# Mutating a nanobody against an ArsR family regulator

The target is an ArsR family transcriptional regulator from Acetobacteraceae: MSFADLLAEDRRLVILRALAEDHDFSLNDGTLKRVLAHFGHGVSRSMVRGDLQWLADQRLLRLERIGGGGGELWVATLTEDGADVARGRPHPGVARPAPG

The starting nanobody, numbered sequentially along its chain: DVQLVESGGGLVQPGGSLRLSCAYSGSGASNLDFDWYRQAPGKERELVAGILRGPRRGADSTNYADSVKGRFTISRDSAKNTVYLQMNSLKPEDTAVYYCNAQPTRAYSDADYWGQGTQVTVSS

Backbone model:
């Protein structure tokens, strides 16, 4: 497993946890980029969208793309499986929470 | 709309302290994340500190630029609708206009609100 793979796994966990803590279990890519930066992942919007697409492909979140002429907004909504993984269920490609 | 008003800037000697305030109000002000940015003359605006609204039962999450870690503290007083930046051990390189920035945490909002800025000058 490469260092890049470890970083991506950690970003994905941060995303799932942020969604699980949100009142509506739903956040957009701009907000998630900001959350990732707070947790040490200063990554581009494109990288955030790559993570969101990967998580959607794993059915850990649902992804809605909305927008008009000024730009696209990607809205992620946590699934039941995504919530389980955020709480610690093992999933290939998502980091495990620290033991506690 | 959310309105942001910064205050607390001024002139201070190196090693001194200042506390900046960002008072927030308006519709939609209940679910906000905040950042402090600064911009020195001739430089690009840079992130200084951020605070994410915590869960209802949990504490807010904070982060800091490496250049201010250990010296600056961001905090929120929701009862006063105010975010603070406590700046200790100030250095001349901290001289800048400091801006409060707020973003709603709602999924379908792309709004981004800025205050007008407050000048901080650290001079020997």
């Amino acid at each position: 497993m490469s260092f890049a793979d470890l970083l991506a796994e950690d970003r994905r966990l941060v995303i799932l946890r942020a969604l699980a803590e949100d009142h509506d279990f739903s956040l957009n890519d701009g907000t998630l980029k900001r959350v990732l930066a707070h947790f040490g992942h200063g990554v581009s919007r494109s990288m955030v969208r790559g993570d969101l697409q990967w998580l959607a492909d794993q059915r850990l979140l649902r992804l809605e793309r909305i927008g008009g002429g000024g730009g696209e907004l990607w809205v992620a909504t946590l699934t039941e499986d995504g919530a389980d993984v955020a709480r610690g269920r093992p999933h290939p490609g998502v980091a495990r929470p620290a033991p506690g | 709309d959310v309105q942001l008003v910064e205050s607390g800037g001024g002139l201070v000697q190196p090693g001194g302290s200042l506390r900046l305030s960002c008072a927030y109000s308006g519709s939609g002000a209940s679910n906000l994340d905040f950042d402090w940015y600064r911009q020195a003359p001739g430089k690009e605006r840079e992130l200084v500190a951020g605070i994410l609204r915590g869960p209802r039962r949990g504490a807010d999450s904070t982060n800091y630029a490496d250049s201010v870690k250990g010296r600056f503290t961001i905090s929120r007083d929701s009862a006063k609708n105010t975010v603070y930046l406590q700046m200790n051990s100030l250095k001349p390189e901290d001289t800048a206009v400091y801006y409060c920035n707020a973003q709603p945490t709602r999924a379908y909002s792309d709004a981004d609100y800025w205050g007008q800025g407050t000048q901080v000058t650290v001079s020997s």

All structures and binding effects described here are computed, and none has been measured.

1. Relative to the template (the best design so far, initially the starting one), Y108G is predicted to make the interaction with the target far weaker. Tyr108, in the binder's CDR3 loop, hydrogen bonds to the target's Glu64 and rests against Ile66 and Val75. Glycine offers neither hydroxyl nor ring, and no reliable pose emerges, suggesting that this tyrosine is an anchor.

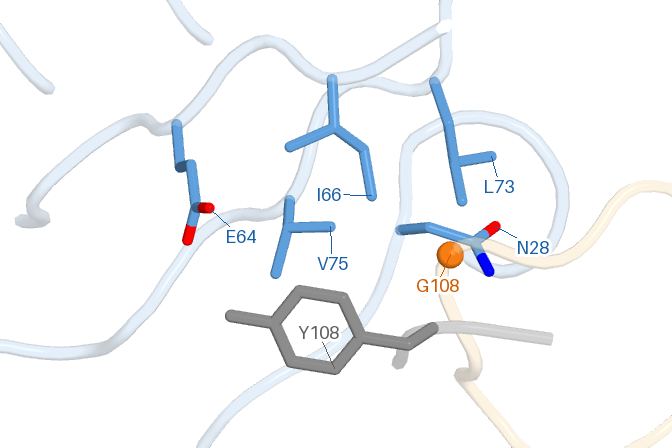
Y108G, overlaid on the template's pose near the target's Glu64, Ile66 and Val75, with the old side chain gray, the new orange and target residues blue. In every panel, a dashed line is a polar contact in that particular model; the text goes by what most predictions agree on, which may be fewer bonds.

2. The I51S+Q103I+Y108N variant's predicted binding underperforms the template. The binder's Ile51, in CDR2, has no steady contact, but Gln103 in CDR3 hydrogen bonds to the target's Arg34, which an isoleucine side chain cannot do. Asparagine at 108 is polar but lacks tyrosine's reach and broad face. The pose is uncertain, and no single mutation can be blamed.

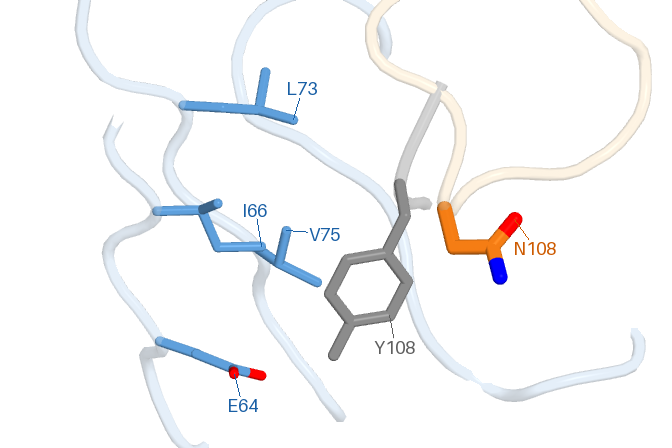
Y108N with the target's Glu64, Ile66, Leu73 and Val75.

3. Q103D on the binder lowers predicted binding compared with the template. An acid beside the target's Arg34 sounds attractive, yet the model finds no convincing pose. Aspartate may be too short to reproduce glutamine's hydrogen bond and packing, and the binder's Asp33, in CDR1, already forms a salt bridge with that arginine.

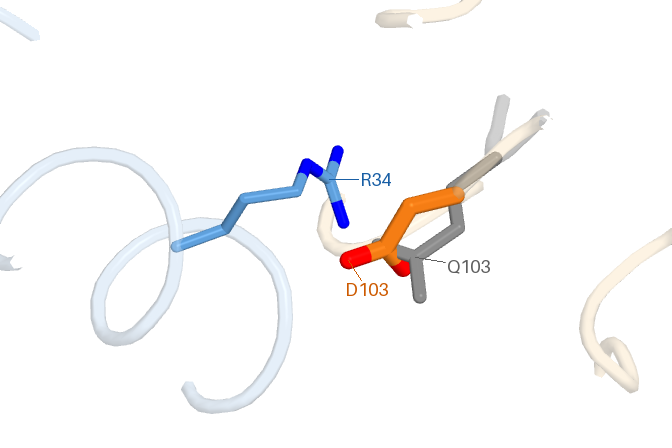
Q103D, overlaid on the template's pose, with the target's Arg34.

4. Relative to the template, S109H weakens the modelled interaction. Ser109 in CDR3 hydrogen bonds to the target's Asn28 through its backbone. Histidine has the same backbone atoms, but the pose becomes unreliable, perhaps because the larger side chain disturbs the loop that positions them.

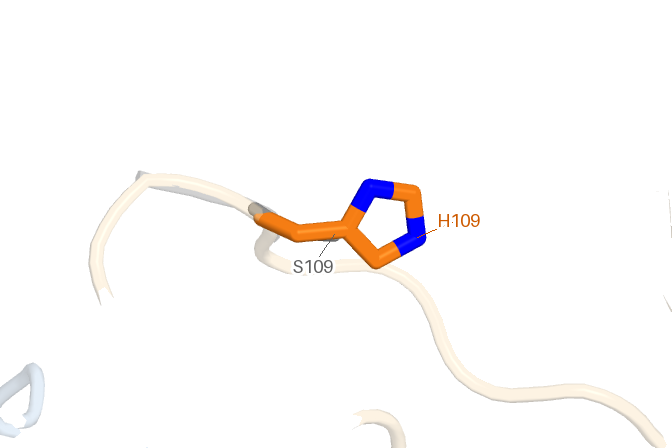
S109H, with no target residue close enough to draw.

5. The Q103N+A107K+Y108F variant is predicted to bind far less well than the template. The binder's Ala107 lies against the target's Ser26 and Leu27 and makes a backbone hydrogen bond to Asn28, so a long lysine may crowd it. Asparagine shortens the reach toward the target's Arg34, and phenylalanine drops the hydroxyl that meets Glu64. Any of these could explain the lack of a settled pose.

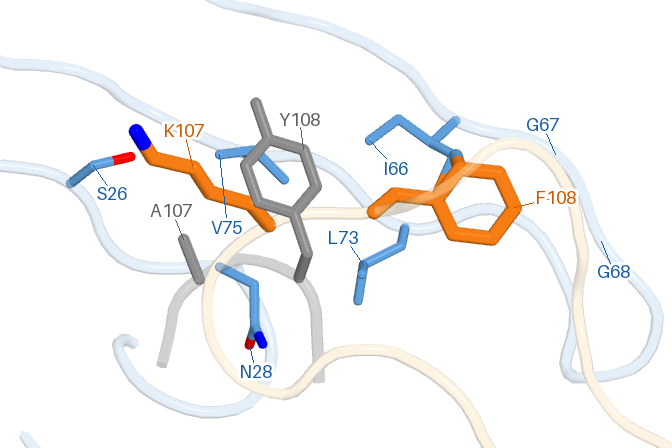
A107K+Y108F with target residues including Ser26, Asn28, Ile66 and Val75.

6. G54F on the binder raises predicted binding over the template. Gly54 in CDR2 has no steady contact, whereas Phe54 lies against the target's Glu21 and Phe39, probably covering nonpolar surface that was unused. The binder's Pro55 also gains contact with the target's His23, and framework Ser61 gains a backbone hydrogen bond to the target's His38. This variant becomes the template.

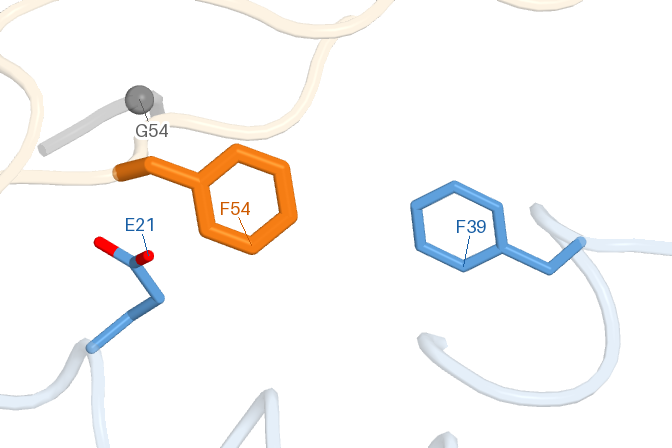
G54F with the target's Glu21 and Phe39.

7. Relative to the template, R57S makes the predicted interaction neither stronger nor weaker. In the template, CDR2's Arg57 packs against the target's Glu21, forms a salt bridge with it and hydrogen bonds to it through the backbone. Serine keeps only the backbone bond, so the charge pair seems to add little, as is common for exposed salt bridges. The template keeps Arg57.

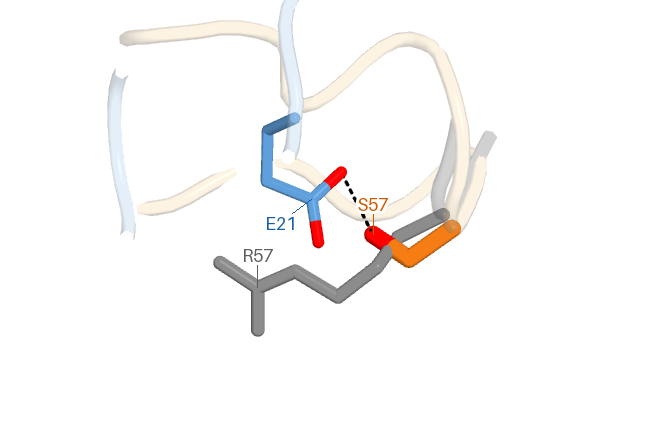
R57S with the target's Glu21.

8. The L52I variant's computed binding parallels the template. Leucine and isoleucine at this CDR2 position both touch the target's Val35 and His38. They match in size and hydrophobicity, and the patch appears indifferent to where the side chain branches. The mutation is not kept.

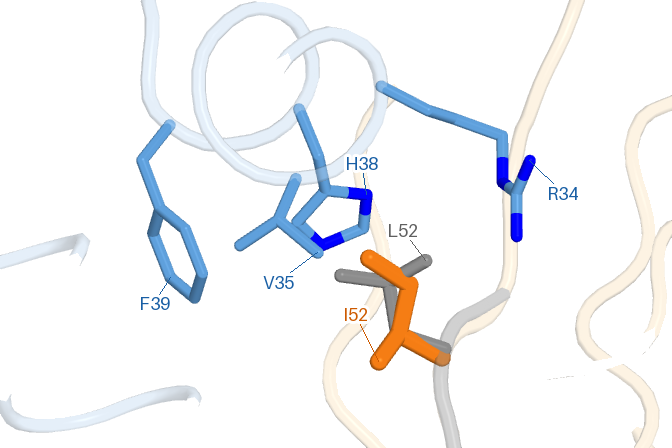
L52I with the target's Arg34, Val35, His38 and Phe39.

9. G50L+P55L+Y108I on the binder sends predicted binding far below the template. In CDR2, Gly50 only grazes the target's His38 and Pro55 rests on His23, and leucines here add bulk and remove proline's rigidity. Isoleucine at 108 stays hydrophobic but cannot hydrogen bond to the target's Glu64. No dependable pose results, and the tyrosine's loss is a plausible but unproven cause.

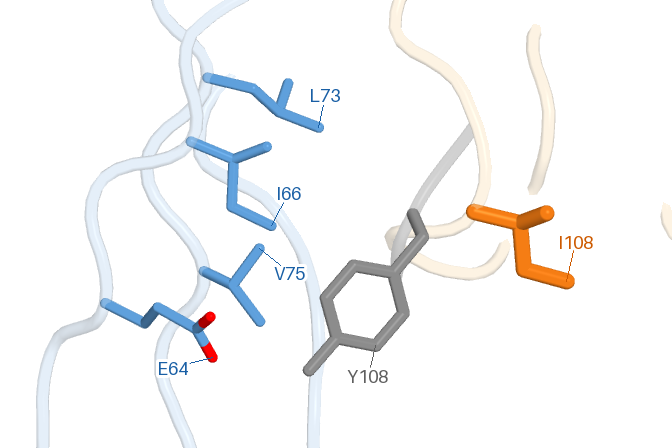
Y108I with the target's Glu64, Ile66, Leu73 and Val75.

10. Relative to the template, P104S strengthens the predicted interaction. Pro104 in CDR3 just brushes the target's Thr31 and Arg34, and serine brushes only Thr31, while the binder's Ala107 loses contact with the target's Leu27. These contacts do not explain the gain, which may come from a change in loop shape. This variant becomes the template.

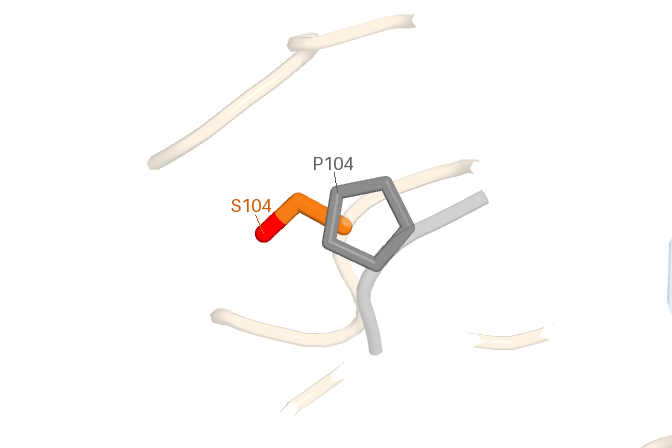
P104S, with no target residue near enough to show.

11. The L52I variant, now made with Ser104 present, matches the template in predicted binding. Isoleucine again preserves the packing against the target's Val35 and His38. The binder's Arg57 loses its backbone hydrogen bond to the target's Glu21 at no evident cost, and the template stays as it is.

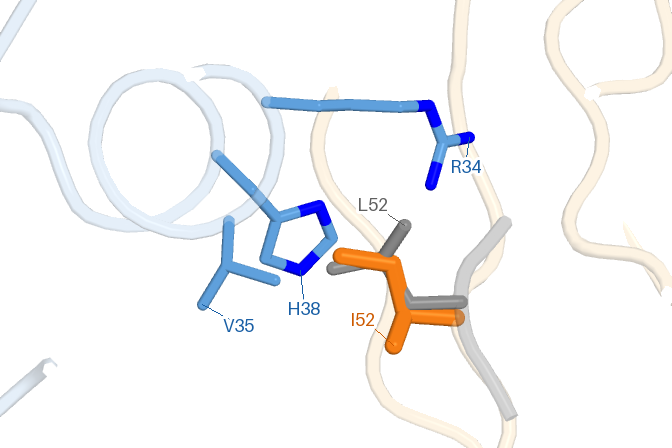
L52I with the target's Arg34, Val35 and His38.

12. A107G+S109D+D110V on the binder puts predicted binding far below the template. Ala107 and Ser109 both hold the target's Asn28 through backbone hydrogen bonds, while Asp110 has only a glancing contact with the target's Leu73. Glycine removes the methyl against the target's Ser26, and the other mutations move a negative charge along CDR3. The pose is unresolved, possibly because the three together reshape the loop.

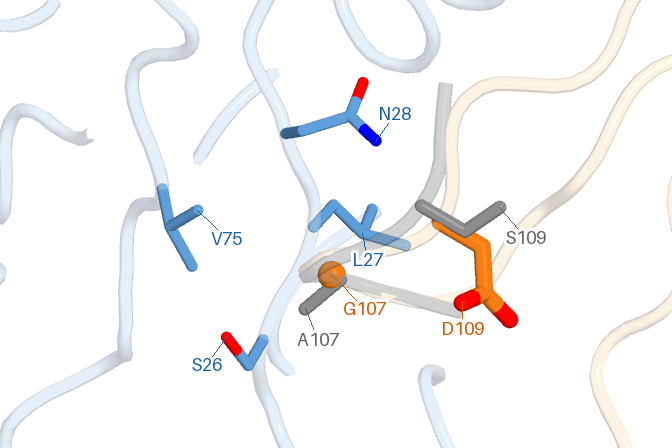
A107G+S109D with the target's Ser26, Leu27, Asn28 and Val75.

13. Relative to the template, L52Y+R56P+S109K makes the modelled interaction far weaker. CDR2's Arg56 lies along the target's Glu21, Asp22 and Phe25, bonds backbone to backbone with Glu21, and hydrogen bonds to the main chain of Asp22 and His23. Proline has neither that side chain nor a backbone NH. Tyr52 and Lys109 also add bulk at existing contacts, so the absence of a credible pose has several possible causes.

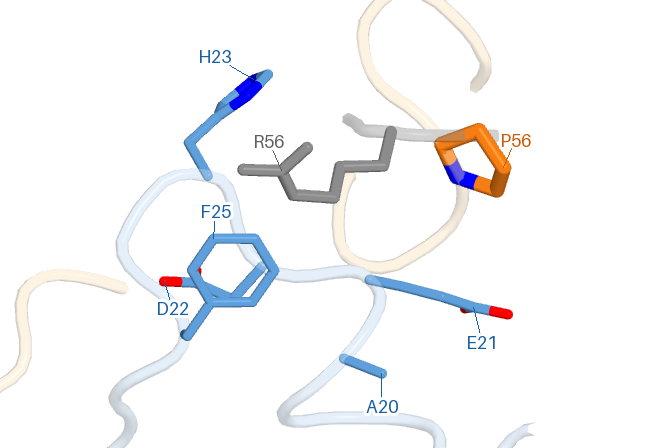
R56P with the target's Ala20, Glu21, Asp22, His23 and Phe25.

14. The S104G variant's predicted binding falls far short of the template. Locally, only a faint touch on the target's Thr31 disappears, but the binder's Pro55 also leaves the target's His23, and its Arg57 and Ser61 lose backbone hydrogen bonds to Glu21 and His38. Glycine, more flexible than serine or proline, may loosen CDR3 enough to shift the whole binder.

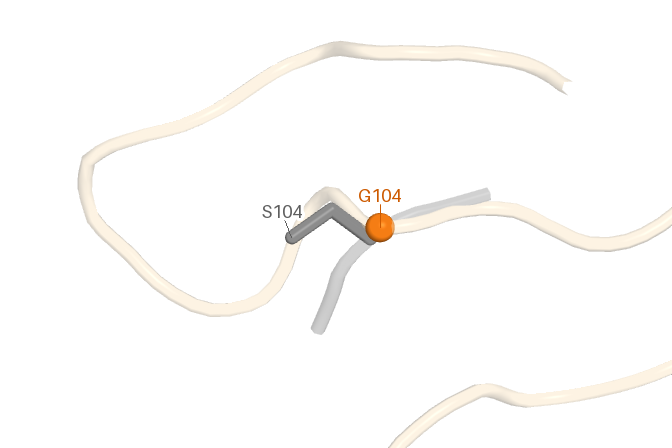
S104G, with no target residue within drawing range.

15. S30D on the binder leaves predicted binding level with the template. Neither residue at this CDR1 position contacts the target steadily, so the new charge probably faces solvent. The binder's Ala107 regains the target's Leu27 without a clear benefit, and the mutation is not carried forward.

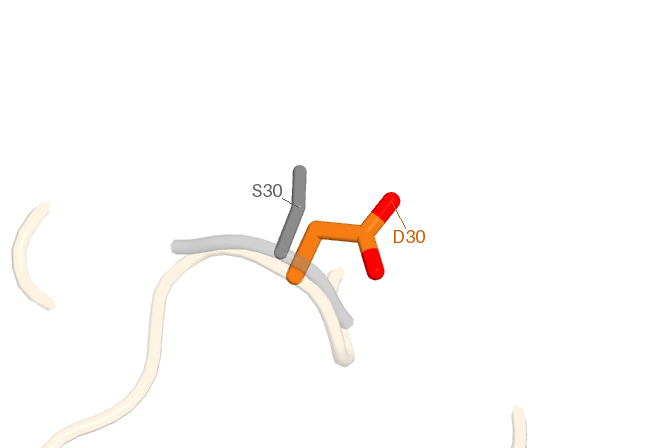
S30D, with no target residue close enough to draw.

16. Relative to the template, P55A leaves the predicted interaction about as strong. Proline's packing on the target's His23 gives way to slight contact with Glu21 and His23, and the binder's Arg57 loses its backbone hydrogen bond to Glu21. The proline ring thus seems dispensable, although the template retains it.

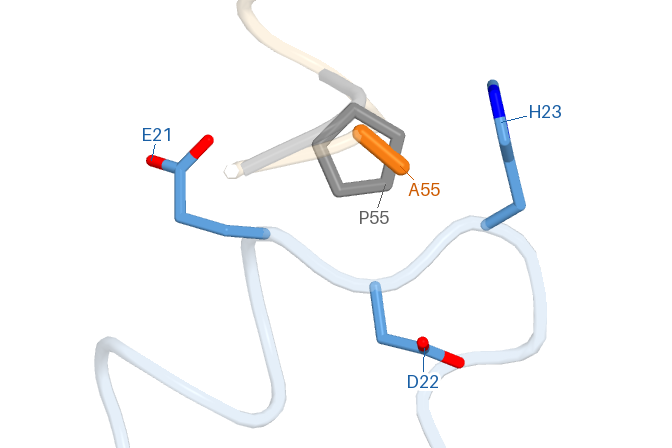
P55A with the target's Glu21, Asp22 and His23.

17. The N31S+L52I+R57S variant's predicted binding outperforms the template. The binder's position 31, in CDR1, has no steady contact before or after. Ile52 reaches the target's Arg34 as well as Val35 and His38, and Ser57 trades arginine's packing for a second hydrogen bond to Glu21. The binder's Phe54 gains the target's Val35, and Pro55 and Arg56 gain contacts with Glu21, though Ser61 stops packing against His38. L52I and R57S were each neutral alone and N31S is untested alone, so the credit goes to the combination, which may seat CDR2 more closely. All three enter the template.

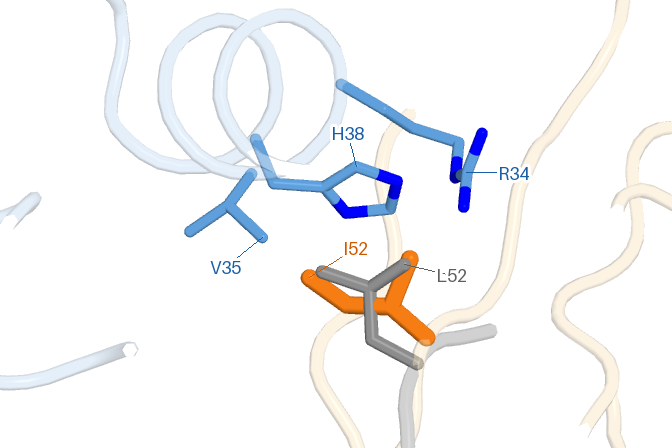
L52I with the target's Arg34, Val35 and His38.

18. G58R on the binder keeps predicted binding flat against the template. Neither glycine nor arginine at this CDR2 position makes a steady contact, so the long side chain probably points into solvent. The template is unchanged.

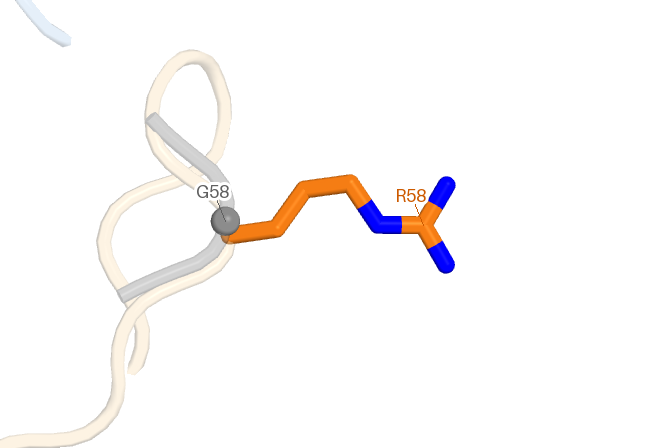
G58R, with no target residue near enough to show.

The best design overall is variant 17, which carries N31S+L52I+G54F+R57S+P104S. It has a confidently modelled interface and is predicted to bind far better than the starting nanobody.

Its sequence is: DVQLVESGGGLVQPGGSLRLSCAYSGSGASSLDFDWYRQAPGKERELVAGIIRFPRSGADSTNYADSVKGRFTISRDSAKNTVYLQMNSLKPEDTAVYYCNAQSTRAYSDADYWGQGTQVTVSS

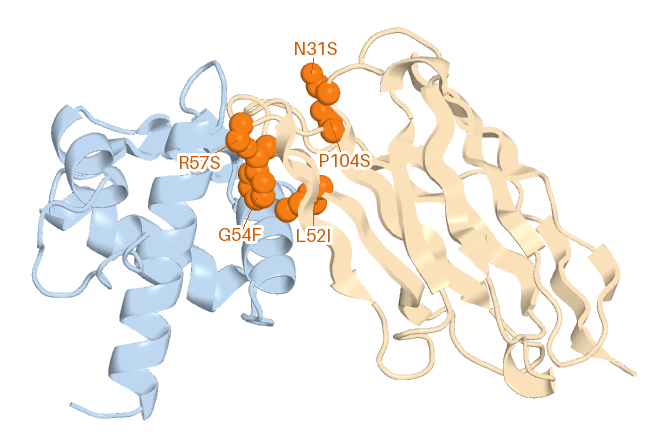
The final complex, with the target pale blue, the binder pale orange and side chains that differ from the start as orange spheres.

The predictions favor a binder that grips this target with both CDR3 and CDR2. In CDR3, they favor tyrosine at 108, with a ring for the target's Ile66 and Val75 and a hydroxyl for Glu64. Small residues at 107 and 109 suit the backbone bonds to the target's Asn28. Glutamine at 103 and CDR1's Asp33 together engage the target's Arg34, and serine fares best of the residues tried at 104, despite scarcely touching the target.

In CDR2, the predictions favor leucine or isoleucine at 52 against the target's Val35 and His38, and phenylalanine at 54 against Glu21 and Phe39. Arginine at 56 bonds to the target's loop around Asp22 and His23, though it was never mutated alone, and serine at 57 can serve Glu21 without a salt bridge. Framework Ser61 and Asn63 add contacts with the target's His38.

The changes to avoid, on these predictions, are replacing Tyr108, shortening Gln103 to aspartate, enlarging Ser109 and placing glycine at 104. Adding charge at binder positions 30 or 58, which make no steady contact, brings no expected gain.